The starting design is a 67-residue minibinder directed at a BPL/LPL catalytic domain-containing protein from Microthrixaceae. Its second strand pairs with a strand of the target, while its first helix lies against neighbouring target loops.

Target sequence: MKPGPEATPLEESPHHGLRRWSGAPATFHAADLPTPALGSVEVWAVTSDRPTVVAGSTQRDLLDVGLAARAGLDVARRRTGGGVVVVDPQSSVWLDVVLARGDGRVSDDVGRSFDWVGSVLAGALREAGVEVAVHRGPGRWDELGRLICFAGVGPGECLDRDGRKVLGLSQRRTRDQVRFQAMAYLEVPVALTPAAIADHRLPGAGDGKPMSRQAVEAELGRRTASLGTGRTIAWWRSHLGQSLLNA

Starting binder sequence: MSGREYRLDSDEFYEYADELAREYAEDGDWSVILIDGVRGYVRIADYLVRFRVKDSKVYVRPVLERV

The predicted pose of the binder on its target:
């Protein structure tokens, strides 16, 4: 059973201002979220009902539908940029954060435009015992990092002490709003992440040959860090969401 | 020619986006996607226009790419 294309009202919870939504990732990515009043922030805690591989806005013809089906992955495309992300219902902690244009927490300096959301989320991670630092300055993107979101590093994203990515961010602006998408994992799905990428799109291995999926998986393991399973997804959504609302 | 420098939230940048949307989008709509602290693009229907950031300013190359 799958929900139809999303054009219906999103589920809301007025308690503490944290809004909740549940369904297919493709439907949520297509939805326009309401713009809050200037000075307010709205946070959506997003629950996926299916494993989904998500291509960034510019990633056309990257995902092979047959490979996705064999891996048990639905296929979606989001309206923000960056690389491939897997939404795993058993592991992904996913929040969208919406502010009105002109909110003082969001800079018109592109290099600092992620600073507020990254700093709040890093603080919340530290409060829960996850030692992270916010990446400042330009992103660090090699070919794999451009292909797969969690293989690269952008400004405002949270890294552990070894430089492994714990939390990823993306941002989209319209005339009236700024929308951030944030994701972290209880366990990073290192095997699923490359599973649907077409063979010819995998990056070079440095010896002139393309990387195997196993090499991509190993590299993701080296570049990423998991939150662990000591807390539930619901706990993390609430903790991170409340930190954003209270900031 | 609109390959000039802008500030990200400036009226001038948004007017440029409006001009592109009037020409290339039936609904006149656009959005700005920030990839990292250095790059982004304006999305207009099936097209995008890339930009780079230097010294807190957006530098647009007016080359439409079909998505």
């Amino acid at each position: 059973m799958k929900p139809g294309p999303e054009a219906t009202p999103l589920e809301e919870s007025p308690h503490h201002g944290l809004r909740r939504w549940s369904g297919a990732p493709a439907t949520f990515h297509a939805a326009d979220l309401p713009t809050p009043a200037l000075g307010s922030v709205e946070v959506w805690a997003v629950t996926s009902d299916r494993p989904t591989v998500v291509a960034g806005s510019t990633q056309r013809d990257l995902l092979d539908v047959g490979l996705a089906a064999r891996a048990g992955l639905d296929v979606a495309r989001r309206r923000t940029g960056g690389g491939v992300v897997v939404v795993d219902p058993q592991s992904s902690v996913w929040l969208d954060v919406v502010l009105a244009r002109g909110d003082g927490r969001v800079s018109d300096d592109v290099g600092r435009s992620f600073d507020w959301v990254g700093s709040v989320l890093a603080g919340a991670l530290r409060e829960a015992g996850v030692e992270v630092a916010v990446h400042r300055g330009p992103g660090r993107w090699d070919e794999l990092g451009r292909l797969i979101c969690f293989a690269g590093v952008g400004p405002g994203e949270c890294l552990d002490r070894d430089g492994r990515k714990v939390l990823g961010l993306s941002q989209r602006r319209t005339r009236d709003q700024v929308r951030f998408q944030a994701m972290a994992y209880l366990e990073v799905p290192v095997a699923l992440t490359p599973a649907a990428i077409a063979d010819h799109r995998l990056p070079g291995a440095g010896d002139g040959k393309p990387m195997s999926r196993q090499a991509v998986e190993a590299e993701l393991g080296r570049r990423t860090a998991s939150l662990g399973t000591g807390r539930t997804i619901a706990w993390w959504r609430s903790h991170l969401g409340q930190s954003l609302l209270n900031a | 020619m609109s390959g000039r420098e802008y500030r990200l939230d400036s009226d001038e940048f948004y007017e440029y986006a409006d001009e592109l949307a009037r020409e290339y989008a039936e609904d006149g709509d656009w959005s700005v996607i920030l990839i990292d602290g250095v790059r982004g693009y304006v999305r207009i229907a099936d097209y995008l226009v890339r930009f780079r950031v230097k010294d807190s300013k957006v530098y647009v190359r007016p080359v439409l790419e079909r998505v």

Backbone hydrogen bonds join binder V32 and L34 to target R173 and Q171, and binder D9, D11 and D18 form salt bridges with target arginines. All structures and binding outcomes here are computational estimates, and none has been measured. Each candidate makes one replacement in the best design so far, called the reference.

The first candidate carries L8Y, in the binder's first strand, where leucine rests against target D108, V110 and R173. Computed scoring places it below the reference. The tyrosine keeps those neighbours and adds a hydrogen bond to R173, but binder D9 loses its backbone hydrogen bond to target R101. The larger ring may disturb the adjoining loop by more than the new bond repays.

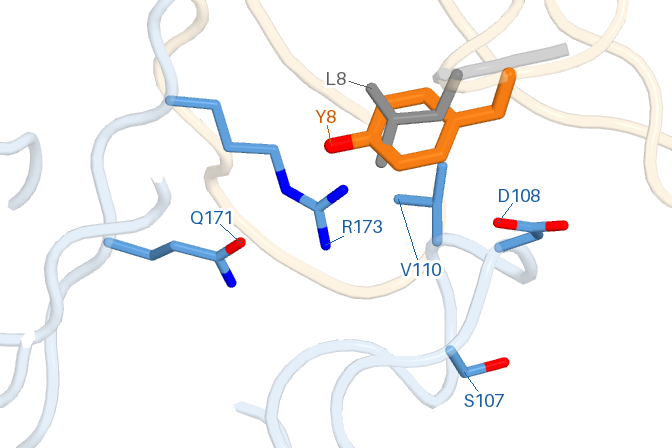
L8Y beside target D108, V110 and R173, with the old side chain gray, the new one orange and target residues blue. In every panel, a dashed line is a polar contact in that particular model; some don't hold up in repeat predictions, and the text doesn't count them.

W30T replaces a loop tryptophan that lies against target T174 and R175. The predicted interaction loses a great deal of strength, and the variant cannot be placed on the target with confidence. Threonine offers little of the indole's broad surface, which probably anchors this loop.

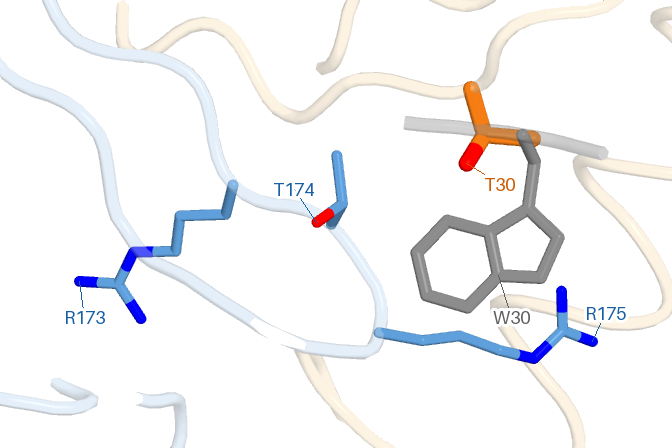
W30T with target R173, T174 and R175.

In the second strand, S31Y replaces a serine that touches target R172 and hydrogen bonds to it. This variant is expected to bind about as well as the reference. Tyrosine gives up the bond and lies against target R172 and T174. The binder also shifts, bringing its F13 and Y14 onto target V110 and D108 while its L8 loses contact. Gains and losses seem to cancel, and serine stays.

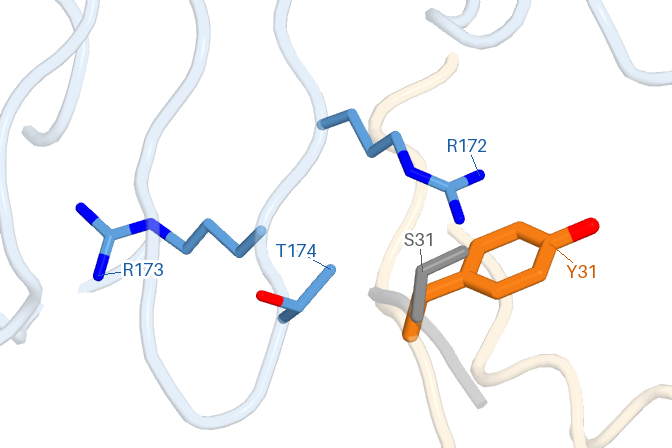
S31Y with target R172, R173 and T174.

Y41N, in the third strand, removes a ring that leans on target T58. The calculation ranks it below the reference. Asparagine only grazes T58, which suggests that a short polar side chain cannot supply the packing that tyrosine does.

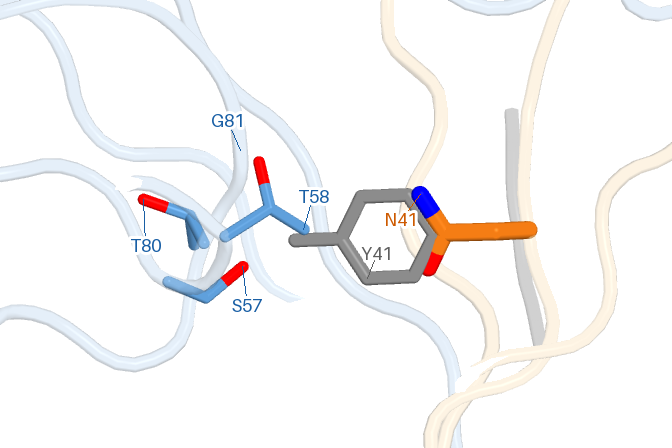
Y41N with target S57, T58, T80 and G81.

V32K changes a second-strand valine whose backbone pairs with target R173. The modelled interaction is far weaker, and no reliable binding arrangement emerges. Lysine would bring positive charge to an arginine-rich surface, and it lacks the beta branching that suits valine to a strand. Either could contribute.

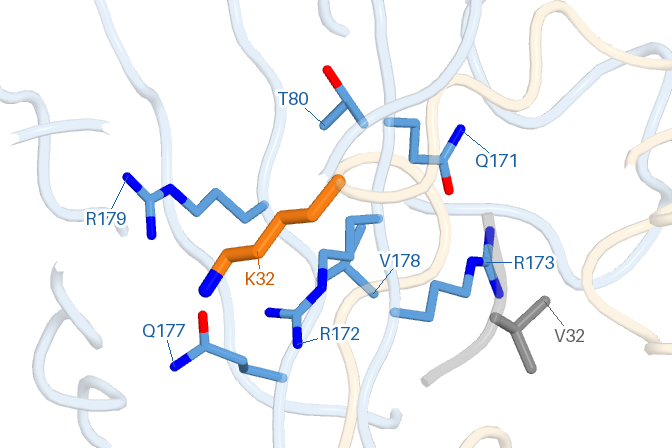
V32K laid onto the earlier design's pose, with target residues including Q171, R172 and R173.

V32Y puts an aromatic ring in place of the same valine opposite target R173. The prediction is that it binds worse than the reference. The backbone pairing survives, and tyrosine adds packing and a hydrogen bond with R173. Binder Y14 and I33 also gain contacts, but binder L8 leaves target V110 and R173, and binder D9 loses its backbone bond to target R101. The ring's bulk probably displaces its neighbours.

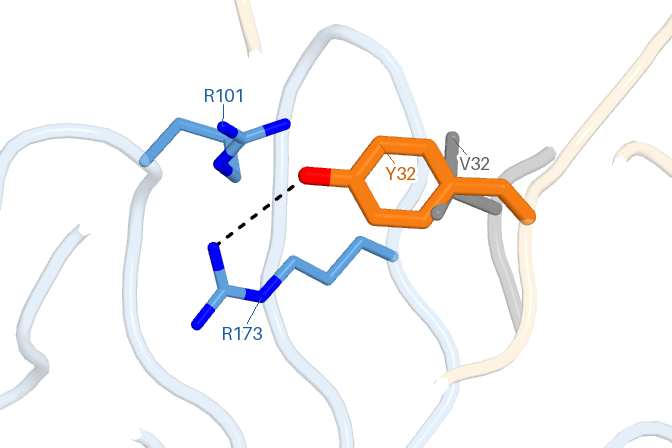
V32Y with target R101 and R173.

S10F alters a first-helix serine that makes only glancing contact with target R101. Computed scoring places it above the starting design, and it becomes the reference. Phenylalanine settles against target D108 and D109, and the binder shifts so that its Y14 packs against D108 and hydrogen bonds to that residue's backbone. Binder L8 loses its contacts and binder D11 nears the like charge of D108, but closer seating of the helix appears to outweigh both costs.

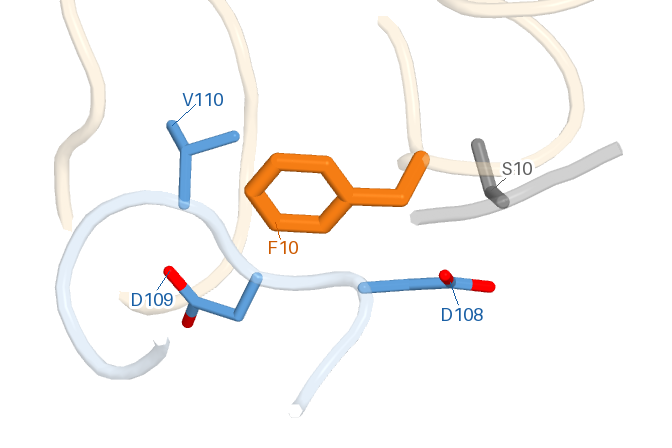
S10F with target D108, D109 and V110, the old binder laid onto the new pose.

With F10 in place, I35S changes a loop isoleucine that lightly brushes target G82 and W141. The predicted interaction gains strength, so serine is carried forward too. Its own contacts are faint, but the adjoining strand benefits: binder V32 and I33 gain packing with target R173 and T80, and binder L34 regains its backbone bond to target Q171. The repulsion at binder D11 eases, although binder D36 loses a salt bridge to target R146. A smaller residue may let the strand settle more closely.

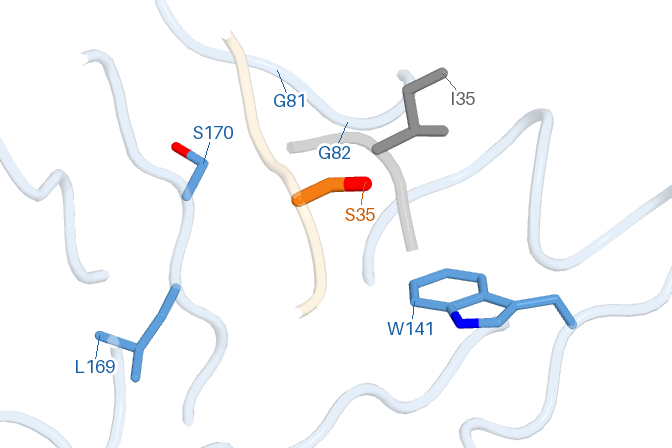
I35S with target G81, G82, W141, L169 and S170, the old binder laid onto the new pose.

S56I replaces a loop serine that hydrogen bonds to target D109. This variant is expected to bind less well. Isoleucine scarcely reaches D109, and binder I33 loses its packing against target T80. The likely cost is the exchange of a hydroxyl suited to aspartate for a hydrocarbon that cannot bond to it.

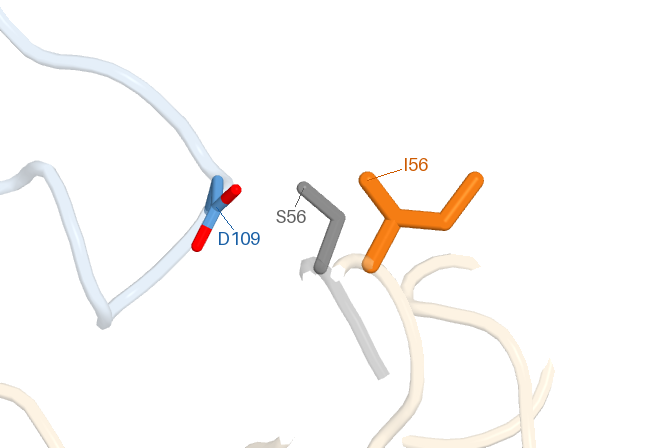
S56I with target D109.

In the fourth strand, V53L lengthens a side chain that rests on target V110. The calculation ranks it above the reference, and it joins S10F and I35S. Leucine itself only skims target G111, but binder V32 moves its packing from target R173 to V110, and binder W30 gains contact with R173. Against this, binder I33 loses packing and binder D11 again approaches target D108. The benefit may be indirect, and the contacts do not clearly explain it.

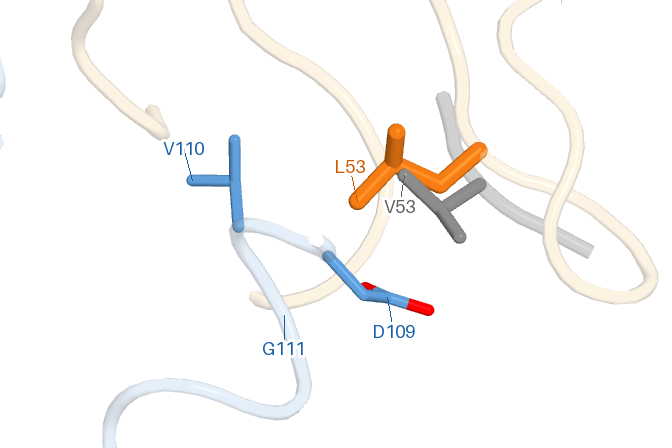
V53L with target D109, V110 and G111.

F10R replaces the helix phenylalanine, which now covers target D108, D109 and V110. The modelled interaction loses much of its strength. Arginine packs against D108 alone. Binder V32 loses target V110 and binder Y41 loses a hydrogen bond to target S57, though binder L48 and L53 gain packing. Despite its two aspartates, this target patch seems to reward a broad nonpolar face more than an opposite charge.

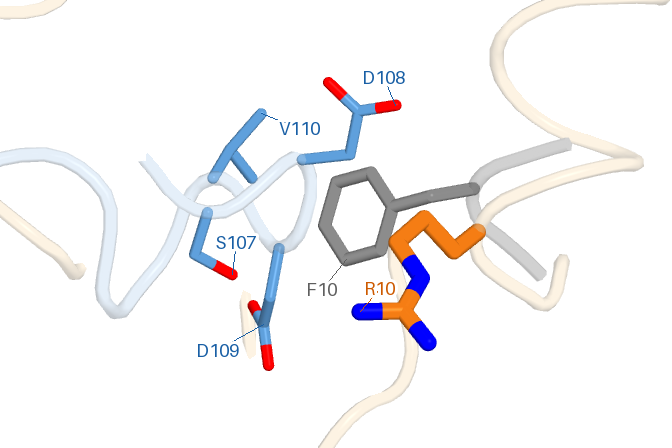
F10R with target S107, D108, D109 and V110.

I33V shortens a second-strand isoleucine that sits loosely among target residues including T80, G81 and R172. Predicted binding is about the same, so isoleucine stays. Valine fits more closely against those residues, and binder L34 gains a backbone bond to target G82, but binder V32 loses its contact with target V110. The changes plausibly offset each other.

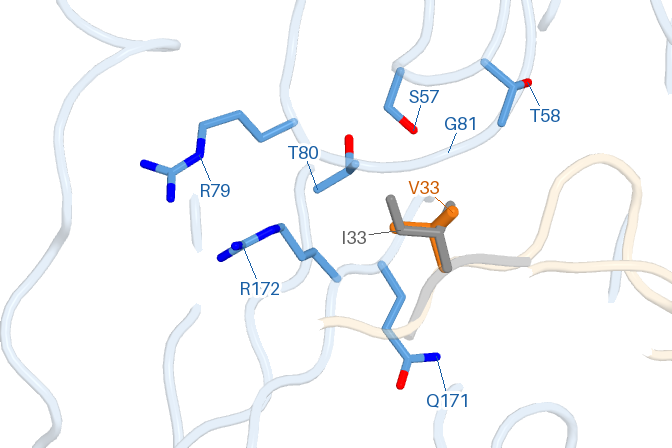
I33V with target residues including T80, G81 and R172.

G28D adds a side chain to a loop glycine whose backbone hydrogen bonds to target R175. Computed scoring places it level with the reference, and it is not carried forward. The backbone bond persists, but the aspartate forms no salt bridge, and binder D29 loses its own with R175. Binder W30 and Y41 also shed contacts while binder I33 gains packing. The position may be tolerant because it acts through its backbone.

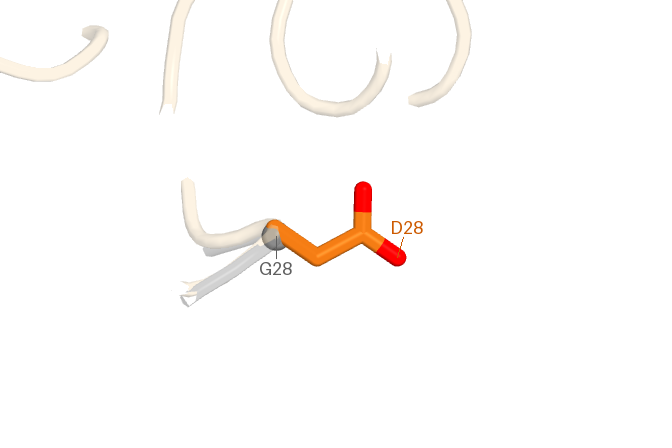
G28D, with no target residue close enough to be drawn.

V32E introduces an acid where valine packs against target V110 and pairs with the backbone of target R173. The predicted interaction weakens greatly, leaving no trustworthy placement of the binder. Since lysine also fares very poorly here, the sign of the charge is unlikely to be the main cause. Together with tyrosine, these variants suggest a need for a compact, nonpolar, strand-forming residue.

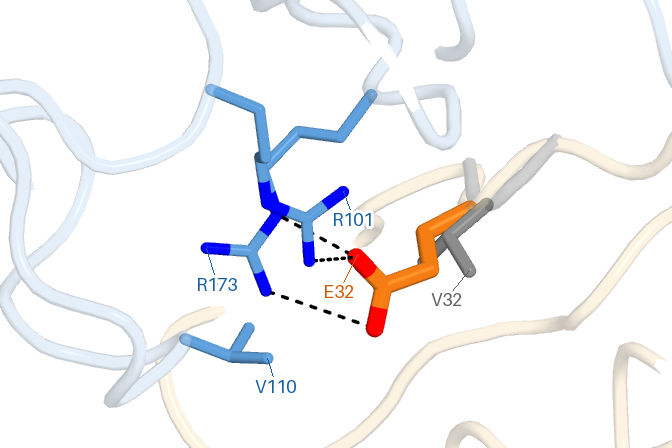
V32E with target R101, V110 and R173.

D36R reverses the charge of a loop aspartate that, in the current reference, touches target W141 and forms a salt bridge with target R146. The variant is expected to bind worse. Arginine lies against R146 and no longer packs against W141, and binder W30 loses contact with target R173. Binder R39 is no longer close to R146, but trading an attraction for a repulsion probably outweighs that relief.

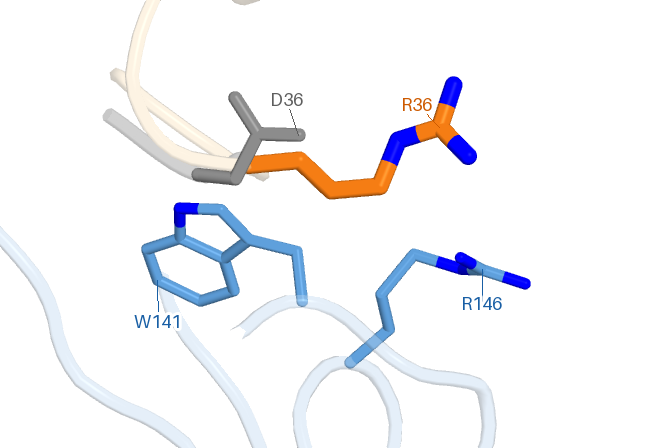
D36R with target W141 and R146.

The best design overall combines S10F, I35S and V53L. It is predicted to bind far better than the starting design, and its interface is modelled with confidence.

Final binder sequence: MSGREYRLDFDEFYEYADELAREYAEDGDWSVILSDGVRGYVRIADYLVRFRLKDSKVYVRPVLERV

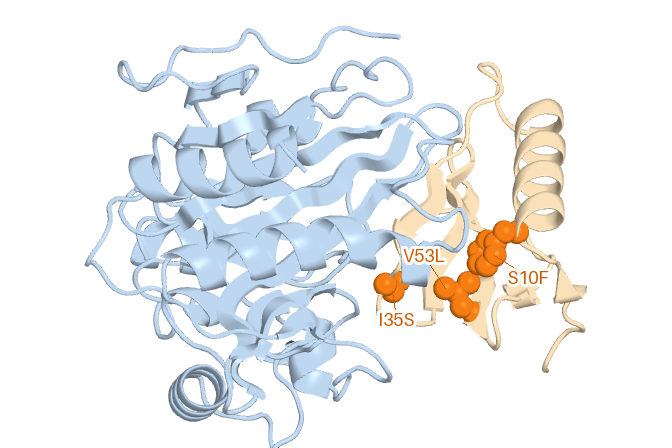
The whole final complex, with the target pale blue, the binder pale orange and the side chains that differ from the start as orange spheres.

The predictions favor a binder that pairs a strand with the target backbone at R173 and surrounds target V110 with nonpolar side chains. On the binder, this means a compact valine at 32, leucine at 34 and an aromatic face at 10, with Y14 bridging target D108 and R173. Large rings at binder positions 30 and 41 support the flanks. A small serine at 35 and leucine at 53 are also preferred, apparently for their effects on other contacts.

Polar binder residues are favored where they have a definite partner: D18 and D29 with target R175, D36 with target R146, and serine at 56, which can reach target D109. Binder positions 28, 31 and 33 tolerate the replacements tried. The predictions argue against charge or bulk at 32, arginine at 10 or 36, tyrosine at 8, isoleucine at 56, and small polar substitutes for the rings at 30 and 41. Even on this highly charged target, a complementary charge is a poor exchange for well-placed nonpolar packing.